The target is a LytTR family DNA-binding domain from Flavobacteriaceae. Its binding site lies toward the C-terminus, where a strand and nearby helices present a largely hydrophobic surface.

The target sequence: MFVRSDRRMIKIDFNAIIYIESYSDYIKIHLANETITTREAISAIEAKLPKEQFIRIHRSYILSIANITSFTHEEITINNKSLPISRSYKKDVLNILEKF

The starting design, an 85-residue minibinder: MKALKAFVMSLSNEEIEEEIRQLEKKGEYVNLRDLRIAFFIQKELERRLKEASPETRRRIRKLIRAVKELRKEIKEVLRERLEAQ

Predicted starting complex, target first:
Amino acid sequence: MFVRSDRRMIKIDFNAIIYIESYSDYIKIHLANETITTREAISAIEAKLPKEQFIRIHRSYILSIANITSFTHEEITINNKSLPISRSYKKDVLNILEKF
Amino acid sequence: MKALKAFVMSLSNEEIEEEIRQLEKKGEYVNLRDLRIAFFIQKELERRLKEASPETRRRIRKLIRAVKELRKEIKEVLRERLEAQ
Repeated sequence: MFVRSDRRMIKIDFNAIIYIESYSDYIKIHLANETITTREAISAIEAKLPKEQFIRIHRSYILSIANITSFTHEEITINNKSLPISRSYKKDVLNILEKF
Repeated sequence: MKALKAFVMSLSNEEIEEEIRQLEKKGEYVNLRDLRIAFFIQKELERRLKEASPETRRRIRKLIRAVKELRKEIKEVLRERLEAQ
């Protein structure tokens, strides 16, 4: 995936992405050792992502399915971070189980 | 996901059998990582089945049946947890 950051196009490997966060006017793409910031809508980023590898759980969060460790009825844990599941995305989160 | 797949591929059939037993003992304490382990165990056993000797094939088929049931049970636990209030 290519994203614009600091007037440069940066190539990001899908397998390197842990989760993606909408923060203010920016999208933060969290990798293992760094965070890449870009001015794009989260829905535009979502459209670039392979649907078999990523799941949107909230208006503000897209997660790499491979990096999810657990969940409760209201949160998903990815690495050591818990992120909220919004009610409108709960059905999509249930579909994760069908992949395994 | 690559790390977990590689971990499972490195296990002997005996080690896989022990992993299945440990997962079965977790009951309601299972998580999504456990489901992924069970998934990769099944895929690896299916791969090994194709090349196994006649004696080993019977043991592998038994393990495949066990892990299929385990995956079903883990999914039920996780689904109930996600749908809880």

The binder meets the site mainly with its third and fourth helices, which cover the target's Ile68, Phe71, Leu94, Leu97 and terminal Phe100. All structures and binding effects here are computed rather than measured, so they may be mistaken. Each variant edits the binder and is compared with the parent sequence, the best design up to that point.

Changing Lys75 to Arg, in the fourth helix, is predicted to be neutral. Both side chains hydrogen-bond to the backbone of the target's Phe100. Lysine also rests against that residue, while arginine leans on the target's Leu97 instead. The trade looks even, and Lys75 stays.

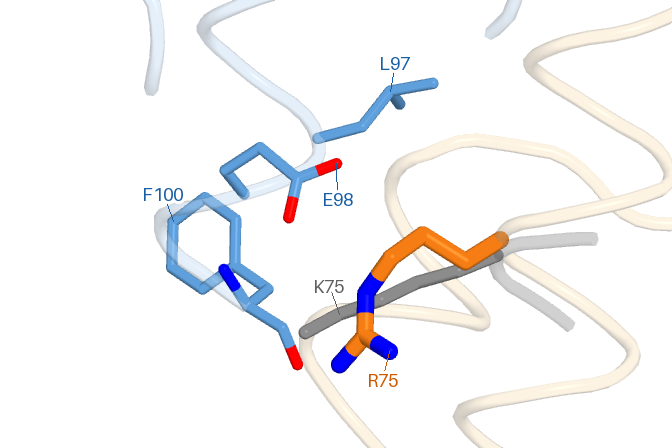
Lys75 to Arg, with the old side chain in gray, the new one in orange and the target's Leu97, Glu98 and Phe100 in blue. These views use one predicted model apiece and draw its polar contacts as dashes; the text counts only contacts that most of the models share.

The Leu35 to Ile variant should bind far less avidly than the parent sequence. From the third helix, leucine lies against the target's Leu97 and Phe100. With isoleucine, the binder has no reliable placement. The two residues are the same size, which suggests that shape matters here.

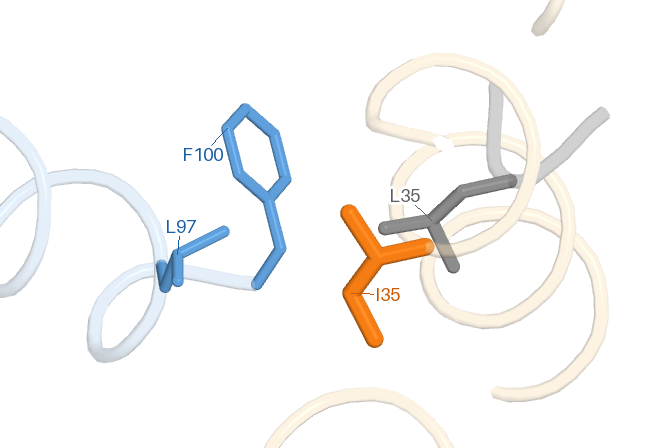
Leu35 to Ile, beside the target's Leu97 and Phe100.

Leu78 to Ile, in the fourth helix, is expected to destabilize the complex. Leucine spans the target's Phe71 and Leu97, whereas the variant's position on the target is uncertain. Isoleucine branches right next to the backbone, which may suit this stretch of helix poorly.

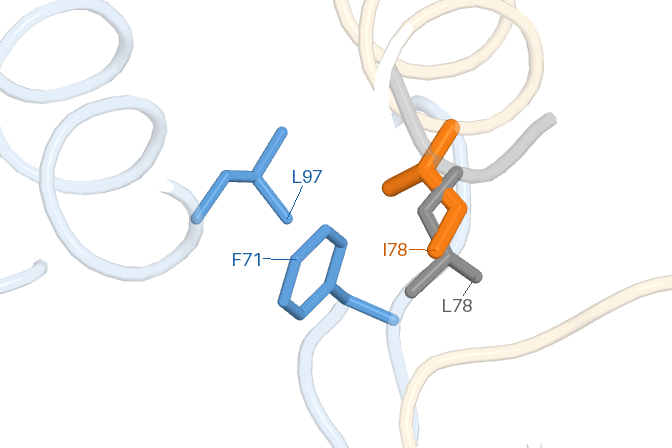
Leu78 to Ile, with the target's Phe71 and Leu97.

The Arg71 to Ile edit badly hurts predicted binding. Arginine reaches from the fourth helix to hydrogen-bond with the backbone of the target's Phe100, probably helped by the negative charge at the chain's end. Isoleucine cannot make that bond, and no convincing complex emerges.

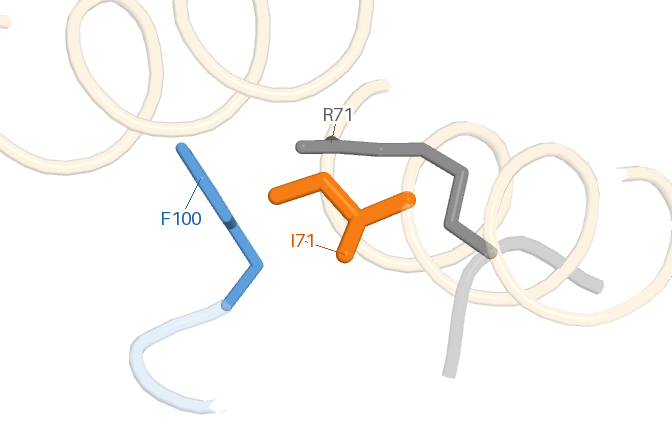
Arg71 to Ile, near the target's Phe100.

With Glu83 changed to Leu, affinity will probably increase. Glutamate, at the end of the fourth helix, sits against the target's Leu94, while leucine holds no consistent contact in this model. Any benefit may therefore come from removing a charge beside a hydrophobic surface. Leu83 joins the parent sequence.

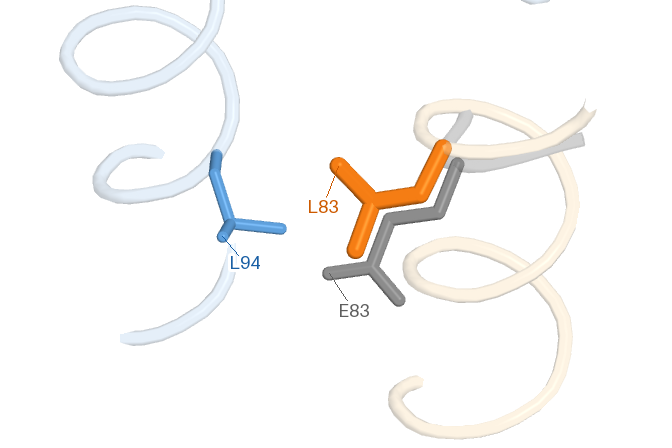
Glu83 to Leu, next to the target's Leu94.

Taking that position on from Leu83 to Met is a neutral change in the prediction. Neither side chain keeps a lasting hold on the target, and both are uncharged and greasy, so there seems little to choose between them. Leucine is retained.

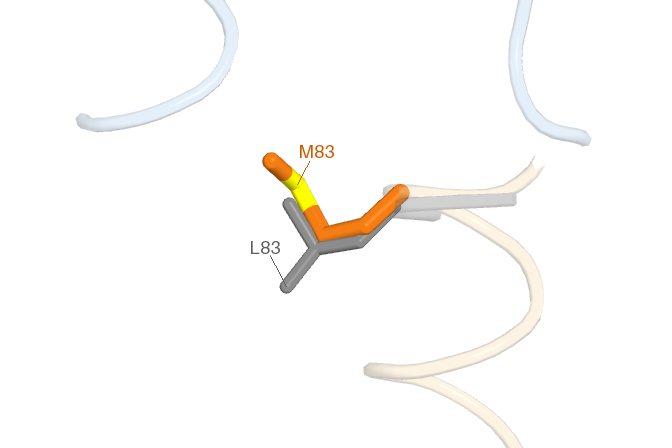
Leu83 to Met, with no target residue close enough to be drawn.

The Ala84 to Gly variant should bind much more weakly. Alanine, in the binder's short tail, only grazes the target's His73 and Lys90, yet with glycine the binder cannot be placed with confidence. Such light contacts don't explain the loss, though glycine might loosen the adjoining helix.

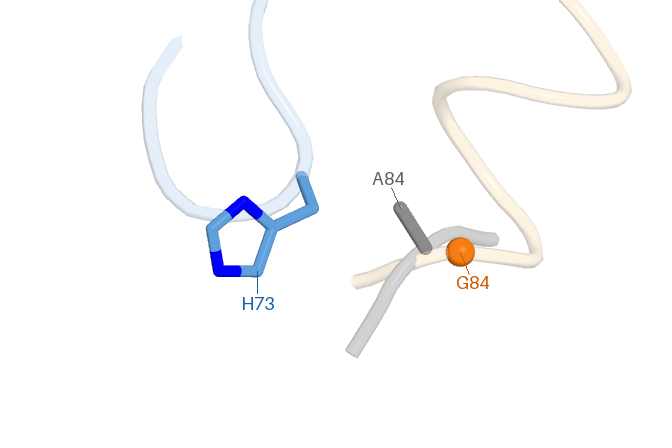
Ala84 to Gly near the target's His73, with the variant overlaid on the parent sequence's pose.

Leu78 to Ile, now in the parent sequence that carries Leu83, is predicted to destabilize the complex severely. Leucine again bridges the target's Phe71 and Leu97, and isoleucine again leaves the binding arrangement unresolved.

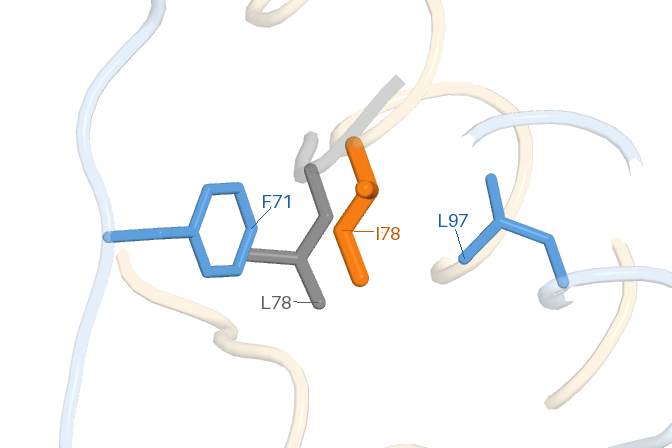
Leu78 to Ile in the Leu83 background, with the target's Phe71 and Leu97.

Together, Asn31 to Gln and Arg36 to Leu help predicted binding. In the loop before the third helix, glutamine touches the target's Ser70 just as asparagine does. Within the helix, arginine contacts the target's Ala66 and Phe100 and hydrogen-bonds to the backbone of Ile68. Leucine gives up that bond and nestles against the target's Ile65 and Phe100, plausibly a good match for these nonpolar neighbors.

Elsewhere, the binder's Met1 reaches the target's Ile65, and its Arg81 moves from the target's Thr72 to Phe71. The binder's Leu32 loses a backbone hydrogen bond with the target's Thr69 and a contact with Ile96. Neither edit is tested alone, so they share the credit, and both are carried forward.

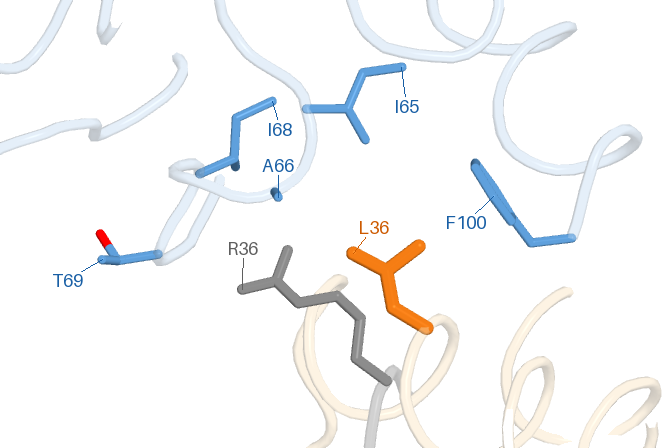
Arg36 to Leu, among the target's Ile65, Ala66, Ile68, Thr69 and Phe100.

With Leu78 changed to Val, affinity will probably fall steeply. Valine still touches the target's Phe71 and Leu97, and the binder's Leu32 now meets them too, so a simple loss of partners isn't the explanation. Like isoleucine, valine branches beside the backbone, and that shape may fit less snugly than leucine's.

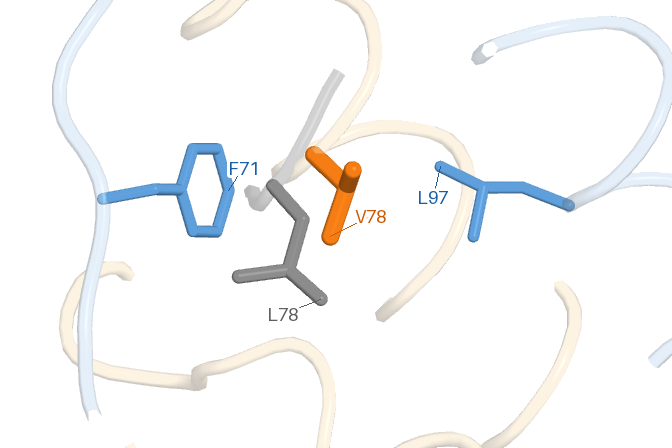
Leu78 to Val, with the target's Phe71 and Leu97.

Pairing Lys75 to Glu with Leu83 to Phe brings a large predicted setback. In the current parent sequence, Lys75 rests on the target's Phe100 and Leu83 on its Leu94, but the variant finds no dependable position. A negative charge near the target's Glu98 and C-terminus could be repelled, although this pair alone cannot assign blame.

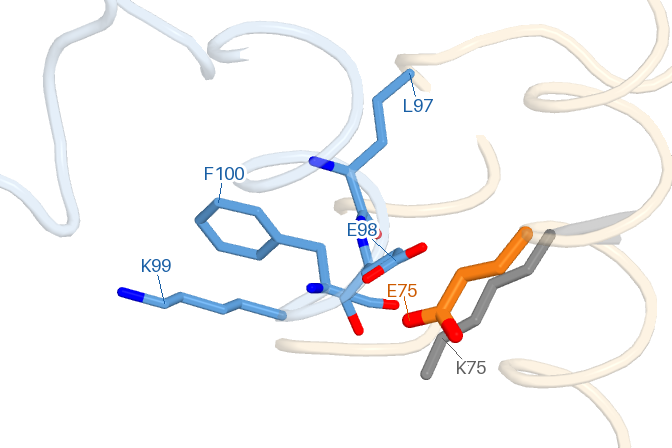
Lys75 to Glu, near the target's Leu97, Glu98, Lys99 and Phe100.

The Leu82 to Arg variant should bind far less avidly. Late in the fourth helix, leucine fills a hollow formed by the target's Phe71, Val93 and Leu94. Arginine would push a charge into that oily space, which may be why no credible complex forms.

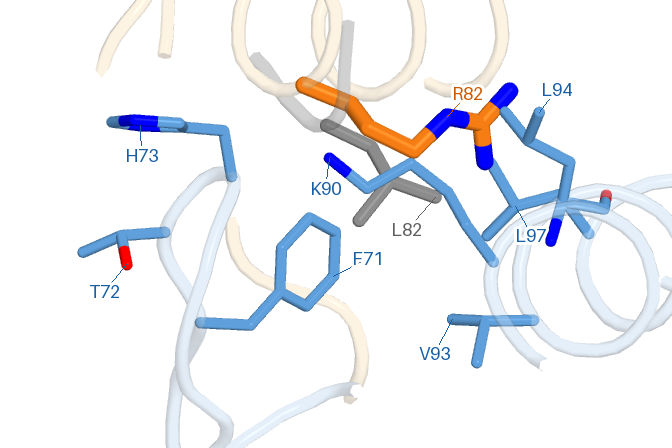
Leu82 to Arg, overlaid on the parent sequence's pose, amid target residues including Phe71, Val93 and Leu94.

Arg81 to Pro combined with Ala84 to Gly is expected to destabilize the complex. Arginine lies against the target's Phe71, while proline instead makes a backbone-to-backbone hydrogen bond with the target's His73. Glycine skims His73 as alanine does. The binder's Gln31 also leaves the target's Ser70. Either edit could fray the end of the fourth helix.

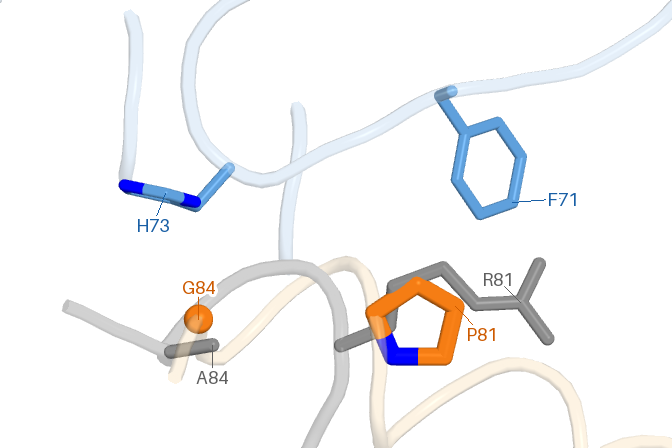
Arg81 to Pro and Ala84 to Gly, with the target's Phe71 and His73.

The Leu35 to Trp edit is computed to hurt binding greatly. Tryptophan keeps leucine's contacts with the target's Leu97 and Phe100, but its neighbors adjust. The binder's Gln31 and Leu32 gain contacts, while its Lys75 slips off the target's Phe100. Taken with the isoleucine result, this suggests a space closely fitted to leucine.

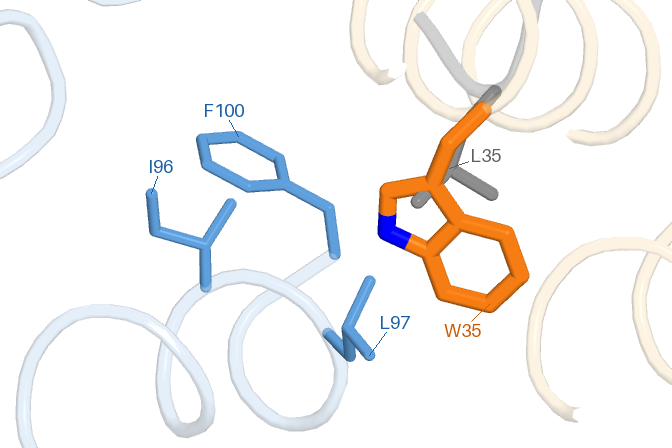
Leu35 to Trp, beside the target's Ile96, Leu97 and Phe100.

With Arg71 to Ile in the present parent sequence, affinity will probably decrease. This time the complex can be modelled, and isoleucine merely brushes the target's Phe100, where arginine makes a hydrogen bond. The binder's Lys75 picks up a bond to that same backbone, apparently without making up the difference.

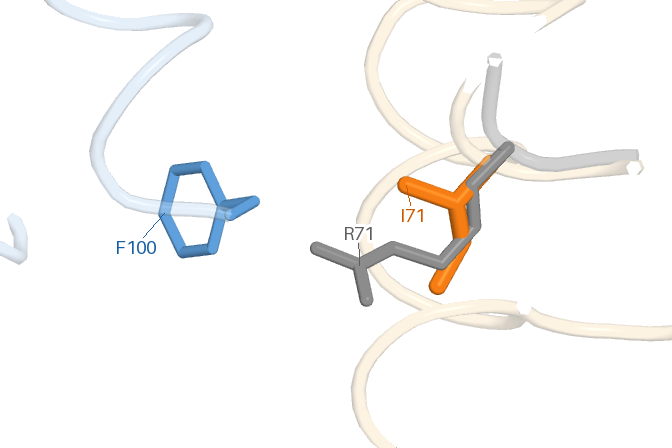
Arg71 to Ile in the updated parent sequence, near the target's Phe100.

Lys2 to Glu with Leu83 to Phe amounts to a neutral change in predicted binding. In the first helix, either residue at position 2 only just reaches the target's Asn15. Phenylalanine keeps the contact with the target's Leu94 and adds Lys90, while the binder's Lys75 engages the target's Glu98. Neither edit is kept. Since Phe83 is tolerated here, Glu75 becomes the likelier cause of the earlier pair's setback.

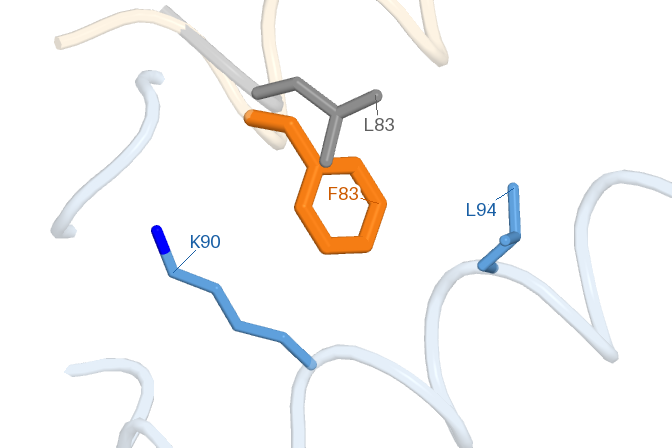
Leu83 to Phe, with the target's Lys90 and Leu94.

The Leu32 to Lys variant should bind much more weakly than the parent sequence. At the start of the third helix, leucine sits against the target's Ile65 and Ile68. With lysine, the binder's position is unclear, presumably because these hydrophobic surroundings offer its charge no partner.

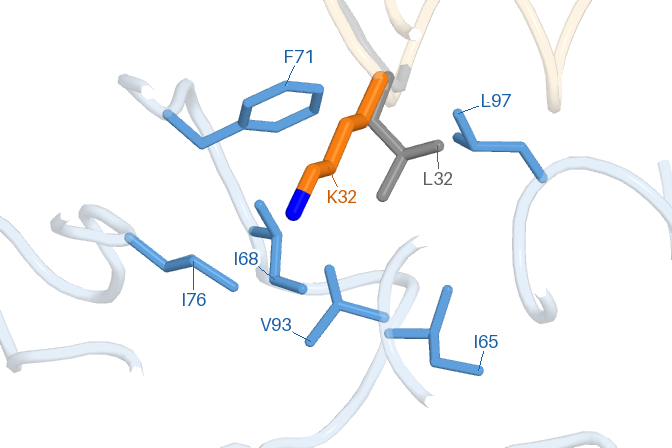
Leu32 to Lys, overlaid on the parent sequence's pose, amid target residues including Ile65, Ile68, Phe71 and Leu97.

Lys75 to Ala together with Leu82 to Pro is predicted to destabilize the complex sharply. The binder adopts a different pose, with Ala75 touching the target's Glu98 in place of Phe100. Pro82 abandons the target's Phe71, Val93 and Leu94 and hardly reaches Lys90. Proline likely disrupts the helix as well as emptying the hollow, but the edits' effects cannot be separated.

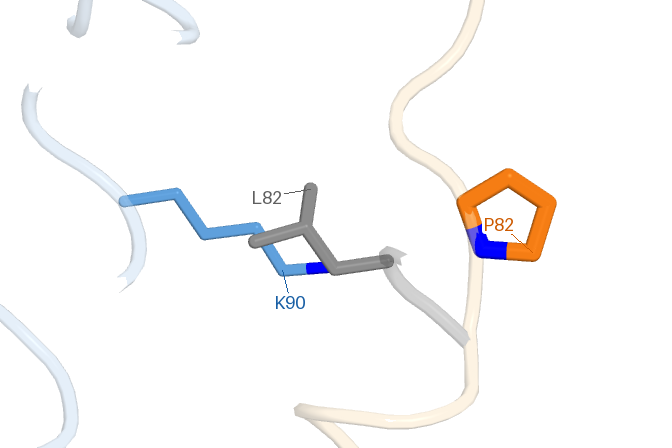
Leu82 to Pro near the target's Lys90, with the parent binder overlaid on the new pose.

The Leu32 to Ile edit helps binding in the prediction. Where leucine touches the target's Ile65 and Ile68, isoleucine keeps Ile68 and turns toward Phe71 and Leu97, which may seat it more centrally on the hydrophobic surface. The binder's Leu36 gains the target's Ala66, and its Lys75 hydrogen-bonds to the backbone of the target's Glu98, although the binder's Leu78 lets go of Leu97. Ile32 is carried forward.

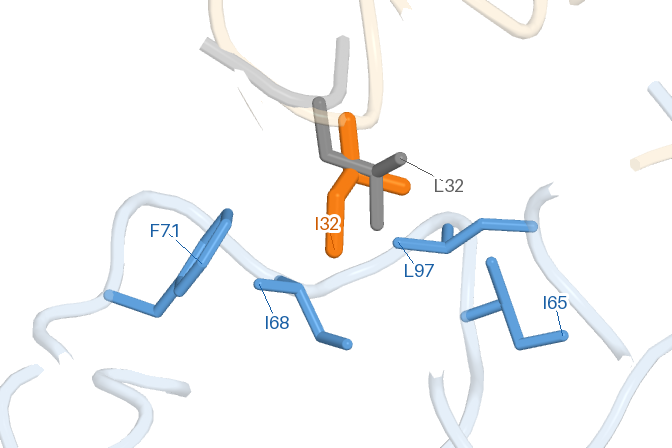
Leu32 to Ile, with the target's Ile65, Ile68, Phe71 and Leu97.

That variant is the best design overall: MKALKAFVMSLSNEEIEEEIRQLEKKGEYVQIRDLLIAFFIQKELERRLKEASPETRRRIRKLIRAVKELRKEIKEVLRERLLAQ

It carries Asn31 to Gln, Leu32 to Ile, Arg36 to Leu and Glu83 to Leu. Its interface is modelled with confidence, and it is predicted to bind far better than the starting design.

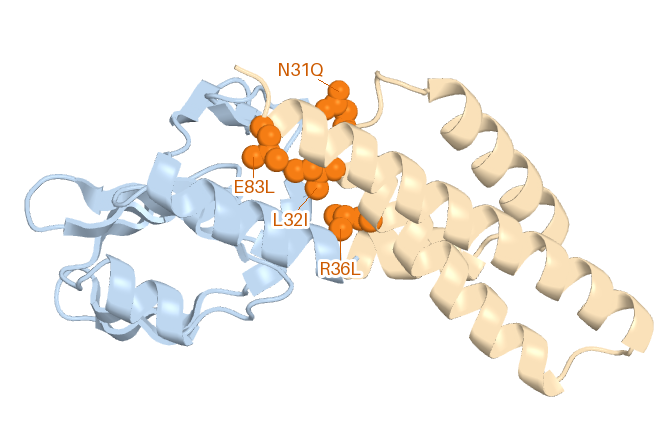
The final complex, with the target in pale blue, the binder in pale orange and the side chains that differ from the start as orange spheres.

The predictions favor a binder that covers the target's hydrophobic surface with closely fitted aliphatic side chains. In the third helix, that means isoleucine at 32 against the target's Ile68, Phe71 and Leu97, and leucine at 35 against Leu97 and Phe100. Leucine at 36, tested only alongside Gln31, covers the target's Ile65, Ala66 and Phe100. In the fourth helix, leucine is favored at 78 against the target's Phe71, and at 82 among Phe71, Val93 and Leu94.

At the rim, the models prefer positive side chains near the target's C-terminus, with arginine at binder position 71 and lysine or arginine at 75. Position 83 appears to accept several hydrophobic residues. The predictions argue against charges at 32 and 82, branching beside the backbone at 35 and 78, a bulky ring at 35 and glycine at 84. On the less certain evidence of paired edits, they also disfavor glutamate at 75 and proline near the end of the fourth helix.